# Designing a minibinder against a CdiI immunity protein

The starting design is a 63-residue minibinder that rests two helices against its target, a CdiI immunity protein domain-containing protein from Cyanobacteriota. All structures and binding outcomes here are computed rather than measured.

Target sequence: MTAFLEAFWHGEGIGDGGDLEEALQAYVEVKPDDDDWPAACAAEGAEPRIERFASFEAYLDNEDALEVIPVSAQMIVDALAQRSA

Starting binder: HNLAGAGLNLSEAQRIAIGRVLMVIVRRYFAEHPEVVKGKTQDEANRLERTMIKRLLEEIEAQ

Computed backbone of the complex, before any changes:
Amino acid sequence: MTAFLEAFWHGEGIGDGGDLEEALQAYVEVKPDDDDWPAACAAEGAEPRIERFASFEAYLDNEDALEVIPVSAQMIVDALAQRSA
Amino acid sequence: HNLAGAGLNLSEAQRIAIGRVLMVIVRRYFAEHPEVVKGKTQDEANRLERTMIKRLLEEIEAQ
Repeated sequence: MTAFLEAFWHGEGIGDGGDLEEALQAYVEVKPDDDDWPAACAAEGAEPRIERFASFEAYLDNEDALEVIPVSAQMIVDALAQRSA
Repeated sequence: HNLAGAGLNLSEAQRIAIGRVLMVIVRRYFAEHPEVVKGKTQDEANRLERTMIKRLLEEIEAQ
């Protein structure tokens, strides 16, 4: 059993991963050629967040997330730097 | 001739991979058929999507 994390942007799921670093890549992949994208992604109203579920089954069963992680522009900047390294 | 027996024995990784494809399909369907989620909040629509994905995954595994 592995954790399932889903990234949300404007209330919709835009990607997923087995840990925070993988799920954060969802924000980077939306506009990978835009240097200003991390700040734009975290603009007011977008409310980017990652929800961590106990498992994929828990997620599909609509169980509550174990953790809701607000996503900041800095977290996306850091994710972009990791992708480029 | 089918020697595999009933259903598919998918690993968790395989279920997630198939689930991701189903997420794309179901989300596209909702975008093309907005009446399915008419009157629902985004949160309610997200829950319905997960339920439909689960049902479809169960049908695939029952093959």

Residues belong to the binder unless identified as the target's. Helix 1 runs from target M1 and T2 past F56 and Y59, forming salt bridges with target E6, D16 and E57. Helix 2 meets target E6, G11 and the stretch from Y59 to N62. This design is the current lead until a trial improves on it.

## Trial 1

Problem: M23, in helix 1, lies against target Y59. Is predicted binding lower or higher after M23K?

Solution: Higher, and M23K is carried forward. Lysine hydrogen-bonds to target Y59 and forms a salt bridge with target E6, which R27 releases. A charged tip probably suits this acid and hydroxyl better than methionine does.

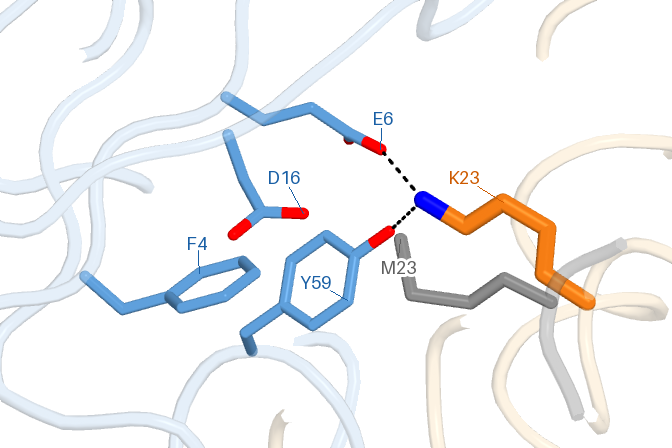
M23K with target F4, E6, D16 and Y59, showing the old side chain in gray, the new in orange and target residues in blue. The close-ups each come from a single predicted structure, whose polar contacts are dashed; the text goes by what most predictions agree on, which may be fewer bonds.

## Trial 2

Problem: I25, in helix 1, makes no lasting target contact. Does I25L sacrifice predicted binding strength?

Solution: No, predicted strength is about the same, and the current lead stays. Leucine, similarly hydrophobic, also remains off the interface.

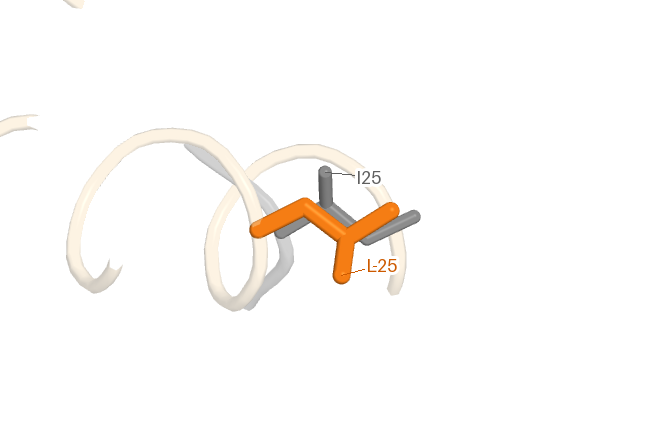
I25L, with no target residue near enough to draw.

## Trial 3

Problem: R50, in helix 2, forms a salt bridge with target E6 and rests against target Y59 and N62. Evaluate the effect of R50F on modelled affinity.

Solution: Modelled affinity decreases sharply. The ring contacts target Y59 and L60, but the salt bridge disappears, as do hydrogen bonds from R47 and T51 to target N62. Aromatic packing apparently cannot replace the charge pairing.

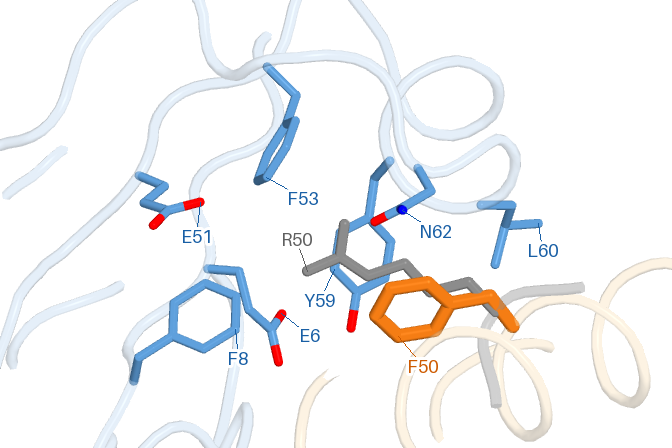
R50F with target E6, Y59, L60 and N62.

## Trial 4

Problem: R50M puts a flexible, uncharged chain in place of the arginine paired with target E6. Is this variant predicted to bind worse than the current lead?

Solution: Yes, worse, though less so than R50F. Methionine also contacts target Y59 and L60 and loses the same polar bonds. A new salt bridge from R27 to target E12 may soften the loss.

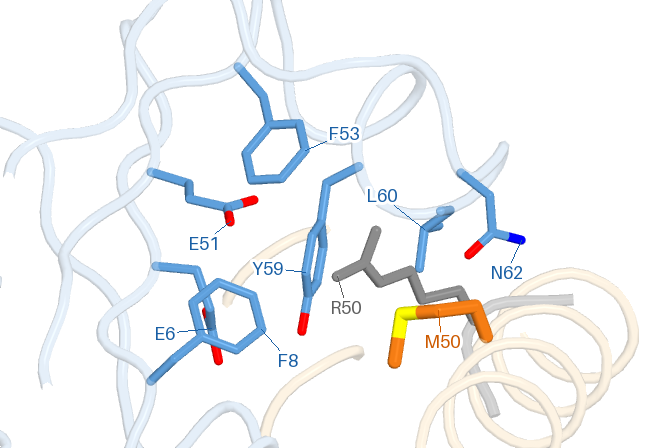
R50M with target E6, Y59, L60 and N62.

## Trial 5

Problem: I16, in helix 1, sits against target F4 and F56. Predict the effect of I16Y on complex formation.

Solution: Complex formation is predicted to be disfavoured. Tyrosine touches both rings, but R15 leaves target F56 and K23 loses its hydrogen bond to target Y59. Despite new bonds from R20 and K23 to target D16, the extra bulk seems to spoil the fit.

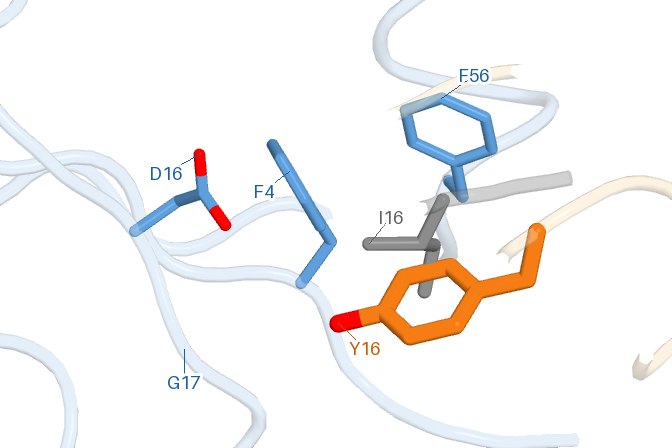
I16Y with target F4, D16, G17 and F56.

## Trial 6

Problem: R15, in helix 1, leans on target F56, while K40 in a loop and A45 in helix 2 have no regular target partner. Should binding get worse or better with R15L, K40M and A45V together?

Solution: Better, by prediction, and all three join M23K in the current lead. L15 still meets target F56, while M40 and V45 stay off the interface. Leucine plausibly suits the nonpolar ring, but no substitution can be credited separately.

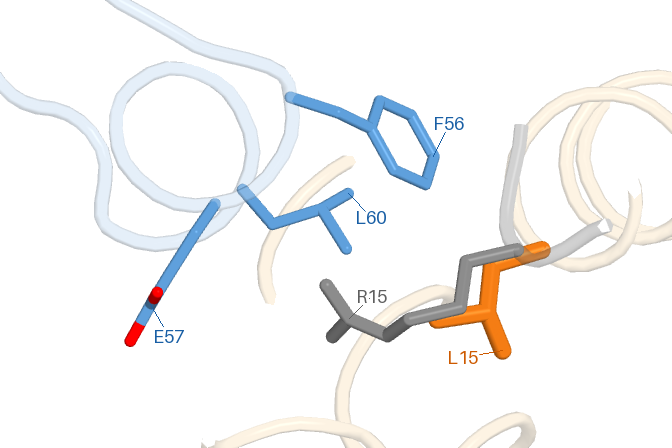
R15L with target F56, E57 and L60.

## Trial 7

Problem: N2, in the N-terminal loop, only grazes target E57. Is predicted binding lower or higher after N2D?

Solution: Lower. Aspartate holds no target contact, perhaps because the acidic target E57 repels it.

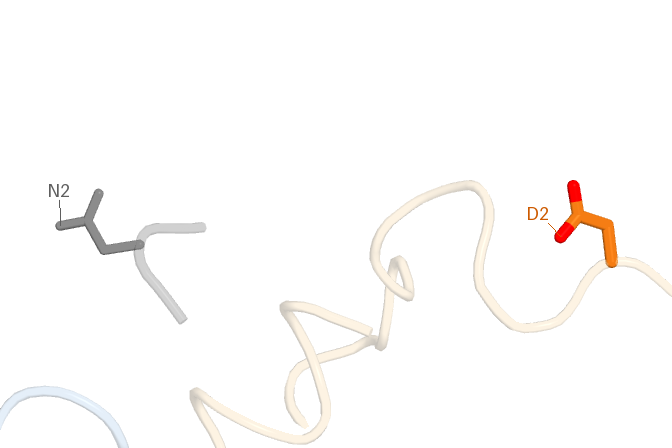
N2D, with the old binder overlaid on the new pose and no target residue near enough to draw.

## Trial 8

Problem: R20, in helix 1, forms a salt bridge with target D16. Does R20Y sacrifice predicted binding strength?

Solution: Yes, predicted strength falls. Tyrosine merely brushes target I14 and D16, probably a poor exchange for a charge pair.

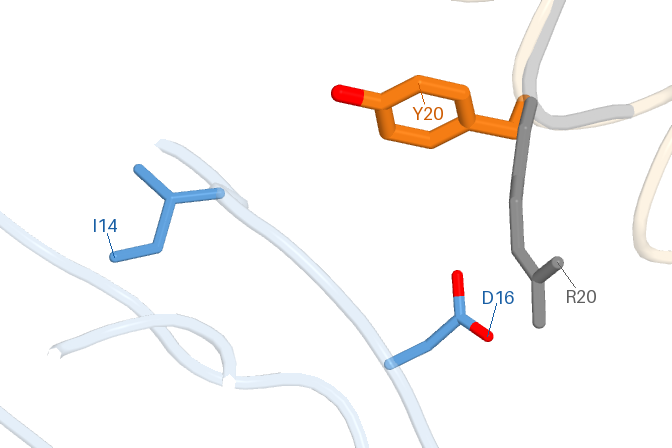
R20Y with target I14 and D16.

## Trial 9

Problem: H1, at the N-terminus, has no persistent target contact. Evaluate the effect of H1R on modelled affinity.

Solution: Modelled affinity decreases. Arginine finds no stable partner either, so the contacts leave this result unexplained.

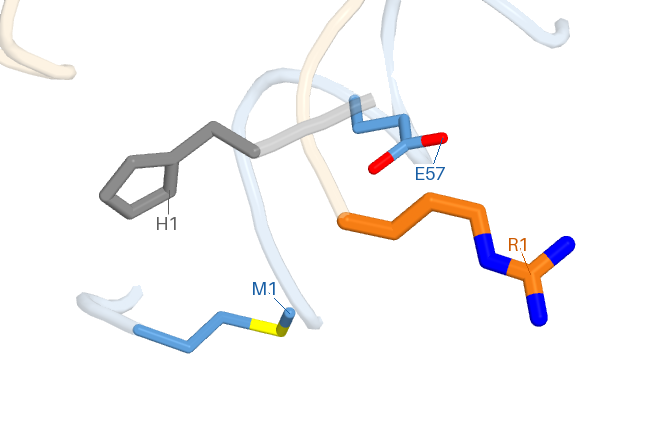
H1R with target M1 and E57.

## Trial 10

Problem: R47, in helix 2, lies against target N62 and hydrogen-bonds to it through the backbone. Is R47L predicted to bind worse than the current lead?

Solution: Yes, worse. Leucine still touches target N62, but the backbone bond and that from T51 vanish. R50 also loses target E6 and L60, suggesting that R47 helps position its neighbours.

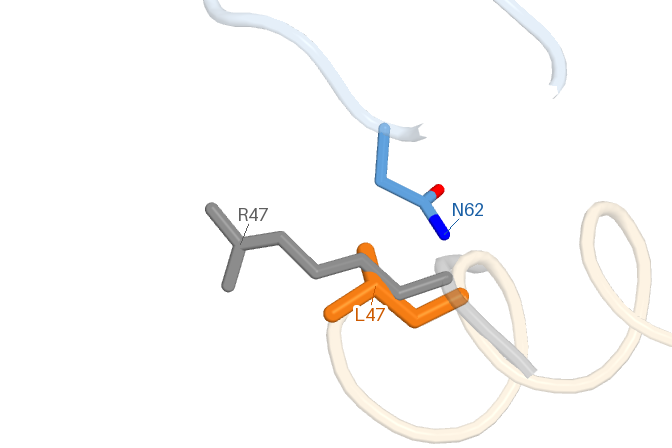
R47L with target N62.

## Trial 11

Problem: H1 has no settled partner. In helix 1, binder E12 hydrogen-bonds to target T2, while R27 pairs with target E12 and bonds to the backbone of target G13. Predict how H1W, E12H and R27N together affect complex formation.

Solution: It is predicted to be strongly disfavoured. W1 reaches target E57 and L60, and H12 touches target T2, but N27 disengages. L15 also leaves target F56, and K23 loses its bond to target Y59. The lost polar bonds may outweigh the new packing, though the three effects cannot be separated.

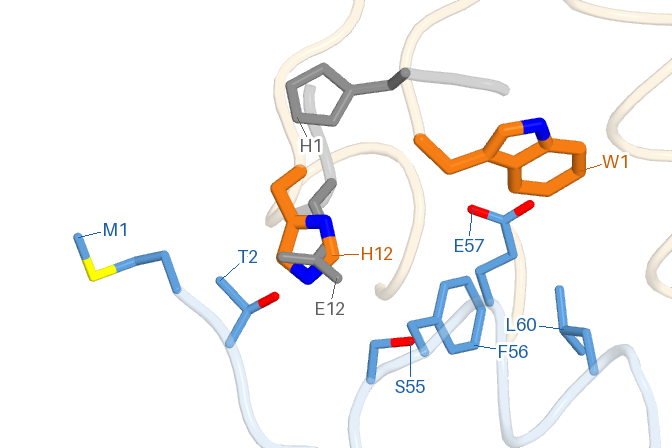
E12H and H1W with target T2, F56, E57 and L60.

## Trial 12

Problem: Along helix 2, Q42 touches target G11, R50 pairs with target E6, and K54 pairs with target D61. Both basic residues also contact target L60. Should binding get worse or better with Q42H, R50Q and K54F?

Solution: Far worse, by prediction. The binder cannot be placed reliably, so its new contacts are unknown. Removing positive charges that face acidic residues is a plausible cause.

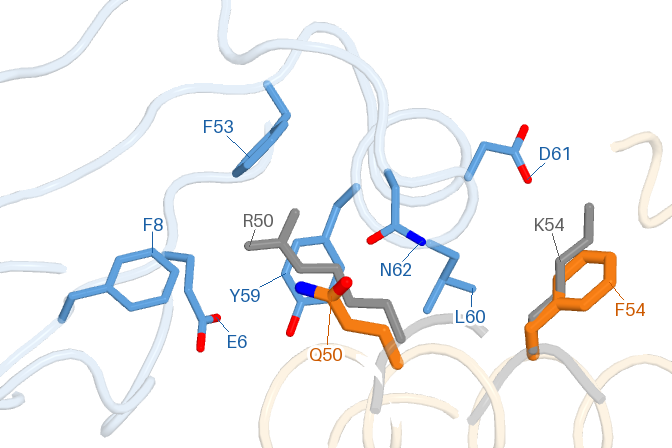
R50Q and K54F with target E6, Y59, L60, D61 and N62.

## Trial 13

Problem: I16 contacts target F4 and F56, Q42 meets target G11, and R50 bridges to target E6. Is predicted binding lower or higher after I16V, Q42S and R50I?

Solution: Much lower, and the binder shifts. V16 retains only target F56, S42 still meets target G11, and I50 contacts target Y59 and L60 without the salt bridge. Helix 1 loses hydrogen bonds to target T2 and Y59. Earlier trials make R50I a suspect, but the others may contribute.

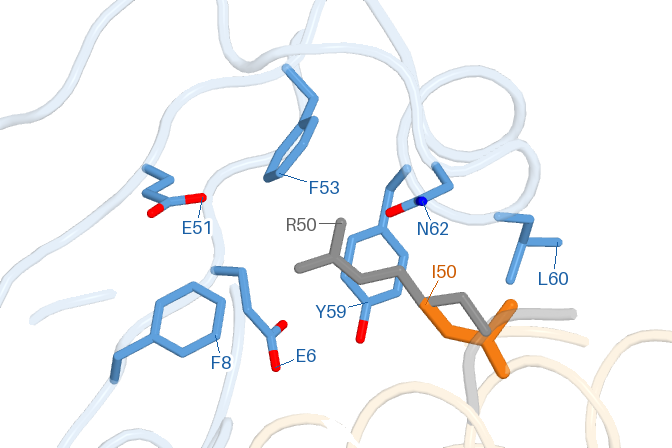
R50I with target E6, Y59, L60 and N62.

## Trial 14

Problem: L15 and I16 share target F56, I16 also meets target F4, and I53 in helix 2 rests on target L60. Does combining L15Q, I16Y and I53V sacrifice predicted binding strength?

Solution: Yes, a great deal. Y16 keeps both rings and hydrogen-bonds to target D16, and V53 keeps target L60. However, Q15 scarcely reaches target F56, L57 loses it, and binder E12 loses its bond to target T2. Thinner nonpolar cover on that ring may add to the cost seen with I16Y alone.

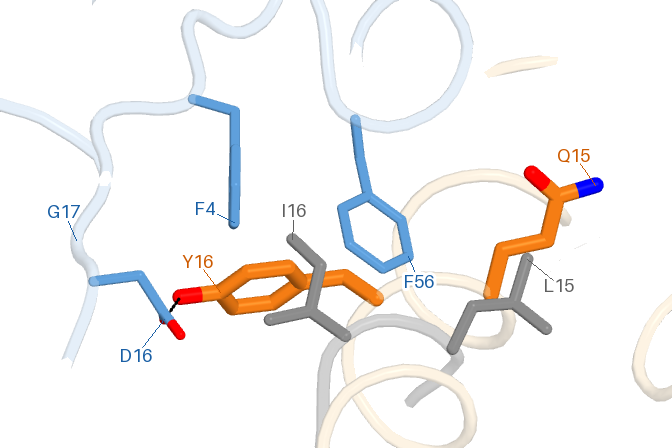
I16Y and L15Q with target F4, D16, G17 and F56.

## Trial 15

Problem: In the current lead, R50 lies along target Y59, L60 and N62 while pairing with target E6. Evaluate the effect of R50G on modelled affinity.

Solution: Modelled affinity decreases greatly. Glycine only skims target L60, and R47 and T51 lose their hydrogen bonds to target N62. Losing both charge and packing is the likely cause, and glycine may also loosen the helix.

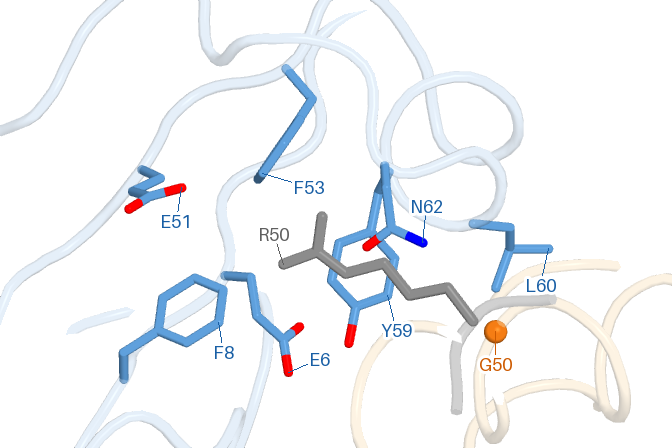
R50G with target E6, Y59, L60 and N62.

## Trial 16

Problem: R50I, now alone, replaces the arginine that reaches target E6. Is this variant predicted to bind worse than the current lead?

Solution: Yes, far worse. Isoleucine keeps target Y59 and L60 but cannot form the salt bridge. R47 loses target N62, and K23 its bond to target Y59. This substitution therefore suffices for a large predicted loss like that of trial 13.

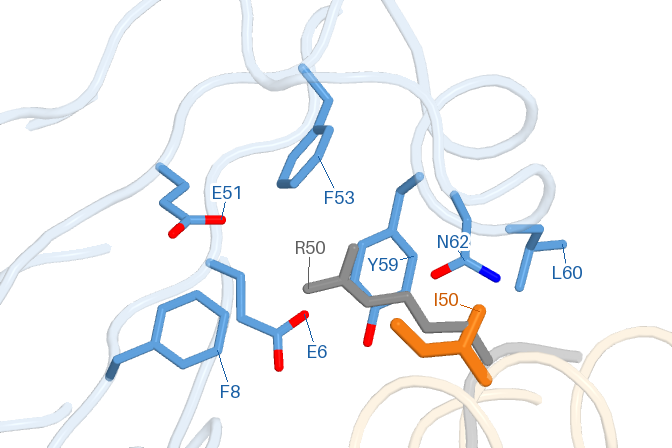
R50I with target E6, F8, Y59, L60 and N62.

## Trial 17

Problem: In helix 2, N46 hydrogen-bonds to the backbone of target G11, R50 pairs with target E6, and I53 touches target L60. Predict how N46S, R50V and I53M together affect complex formation.

Solution: It is predicted to be heavily disfavoured. S46 and M53 preserve their contacts, and V50 still meets target Y59, L60 and N62. With the packing retained, suspicion falls on the missing salt bridge and a lost hydrogen bond from K23 to target Y59, though no substitution is isolated.

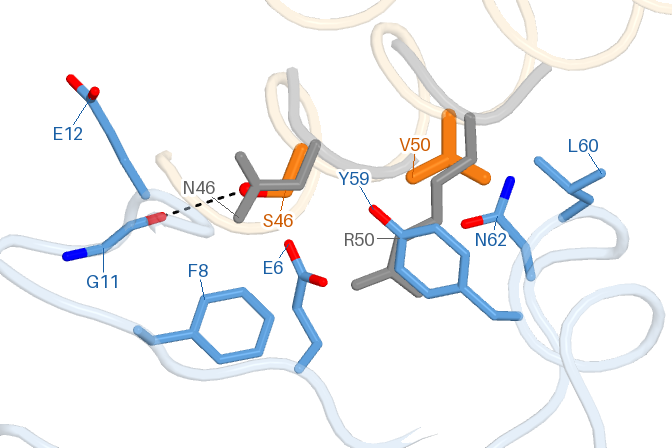
R50V and N46S with target E6, G11, Y59, L60 and N62.

## Trial 18

Problem: R50 still pairs with target E6, but the current lead has acquired R15L, K40M and A45V since trial 3. Should binding get worse or better with R50F in this setting?

Solution: It is expected to get much worse. Phenylalanine again contacts target Y59 and L60. This time the neighbouring hydrogen bonds to target N62 survive, pointing to the loss of arginine's own contacts, especially the salt bridge.

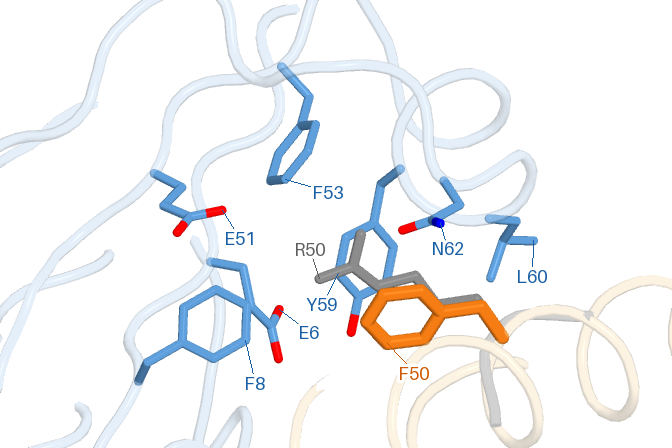
R50F with target E6, F53, Y59, L60 and N62.

## Trial 19

Problem: L15, in helix 1, rests against target F56. Is predicted binding lower or higher after L15Y?

Solution: Lower. Tyrosine keeps target F56, while binder E12 and R20 add packing against target T2 and D16, respectively. These contacts do not explain the decline, though the larger, more polar side chain may fit less well.

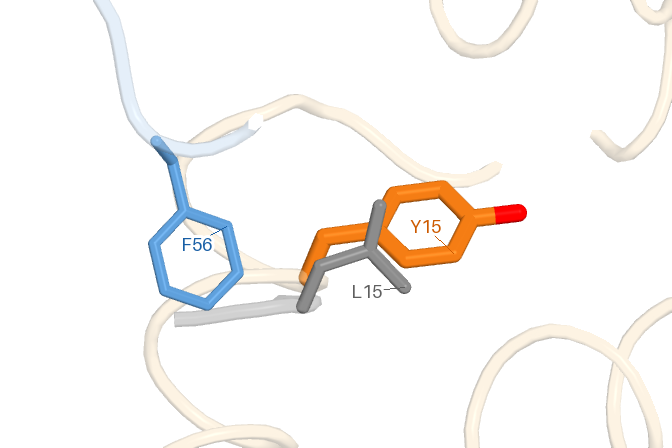
L15Y with target F56.

## The best design and what the target wants

The best design comes from trial 6 and carries R15L, M23K, K40M and A45V. It is predicted to bind far better than the starting design, with a confidently modelled interface.

Final binder: HNLAGAGLNLSEAQLIAIGRVLKVIVRRYFAEHPEVVKGMTQDEVNRLERTMIKRLLEEIEAQ

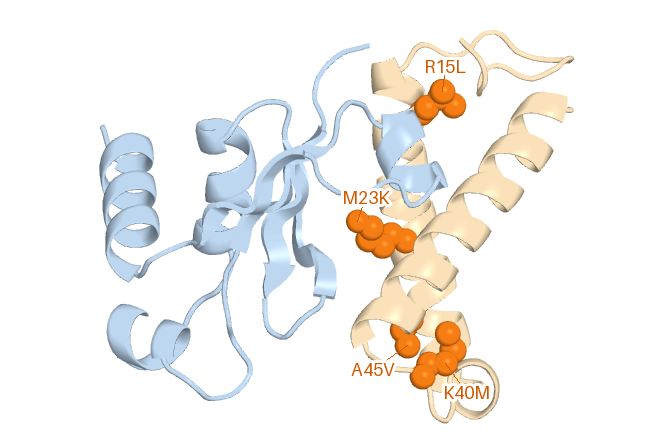
The final complex, with the target pale blue, the binder pale orange and side chains that differ from the start as orange spheres.

The predictions favour long, positively charged side chains facing the target's acids. R50 is the clearest case: it pairs with target E6, and every replacement tried fares worse, usually by a wide margin. Lysine at 23 serves the same acid and target Y59, while R20 pairs with target D16. R47 appears to support the bonding around target N62. R27 and K54 pair with target E12 and D61, although neither is tested alone.

For the nonpolar patch of target F4, F56 and L60, the predictions favour medium-sized aliphatic residues at 15 and 16, with I53 and L57 alongside. Binder E12, N46 and T51 add hydrogen bonds to target T2, G11 and N62, respectively.

The predictions argue against trading salt bridges for hydrophobic packing and against tyrosine at 15, 16 or 20. They also disfavour arginine at 1 and aspartate at 2, so even positions with little target contact need care.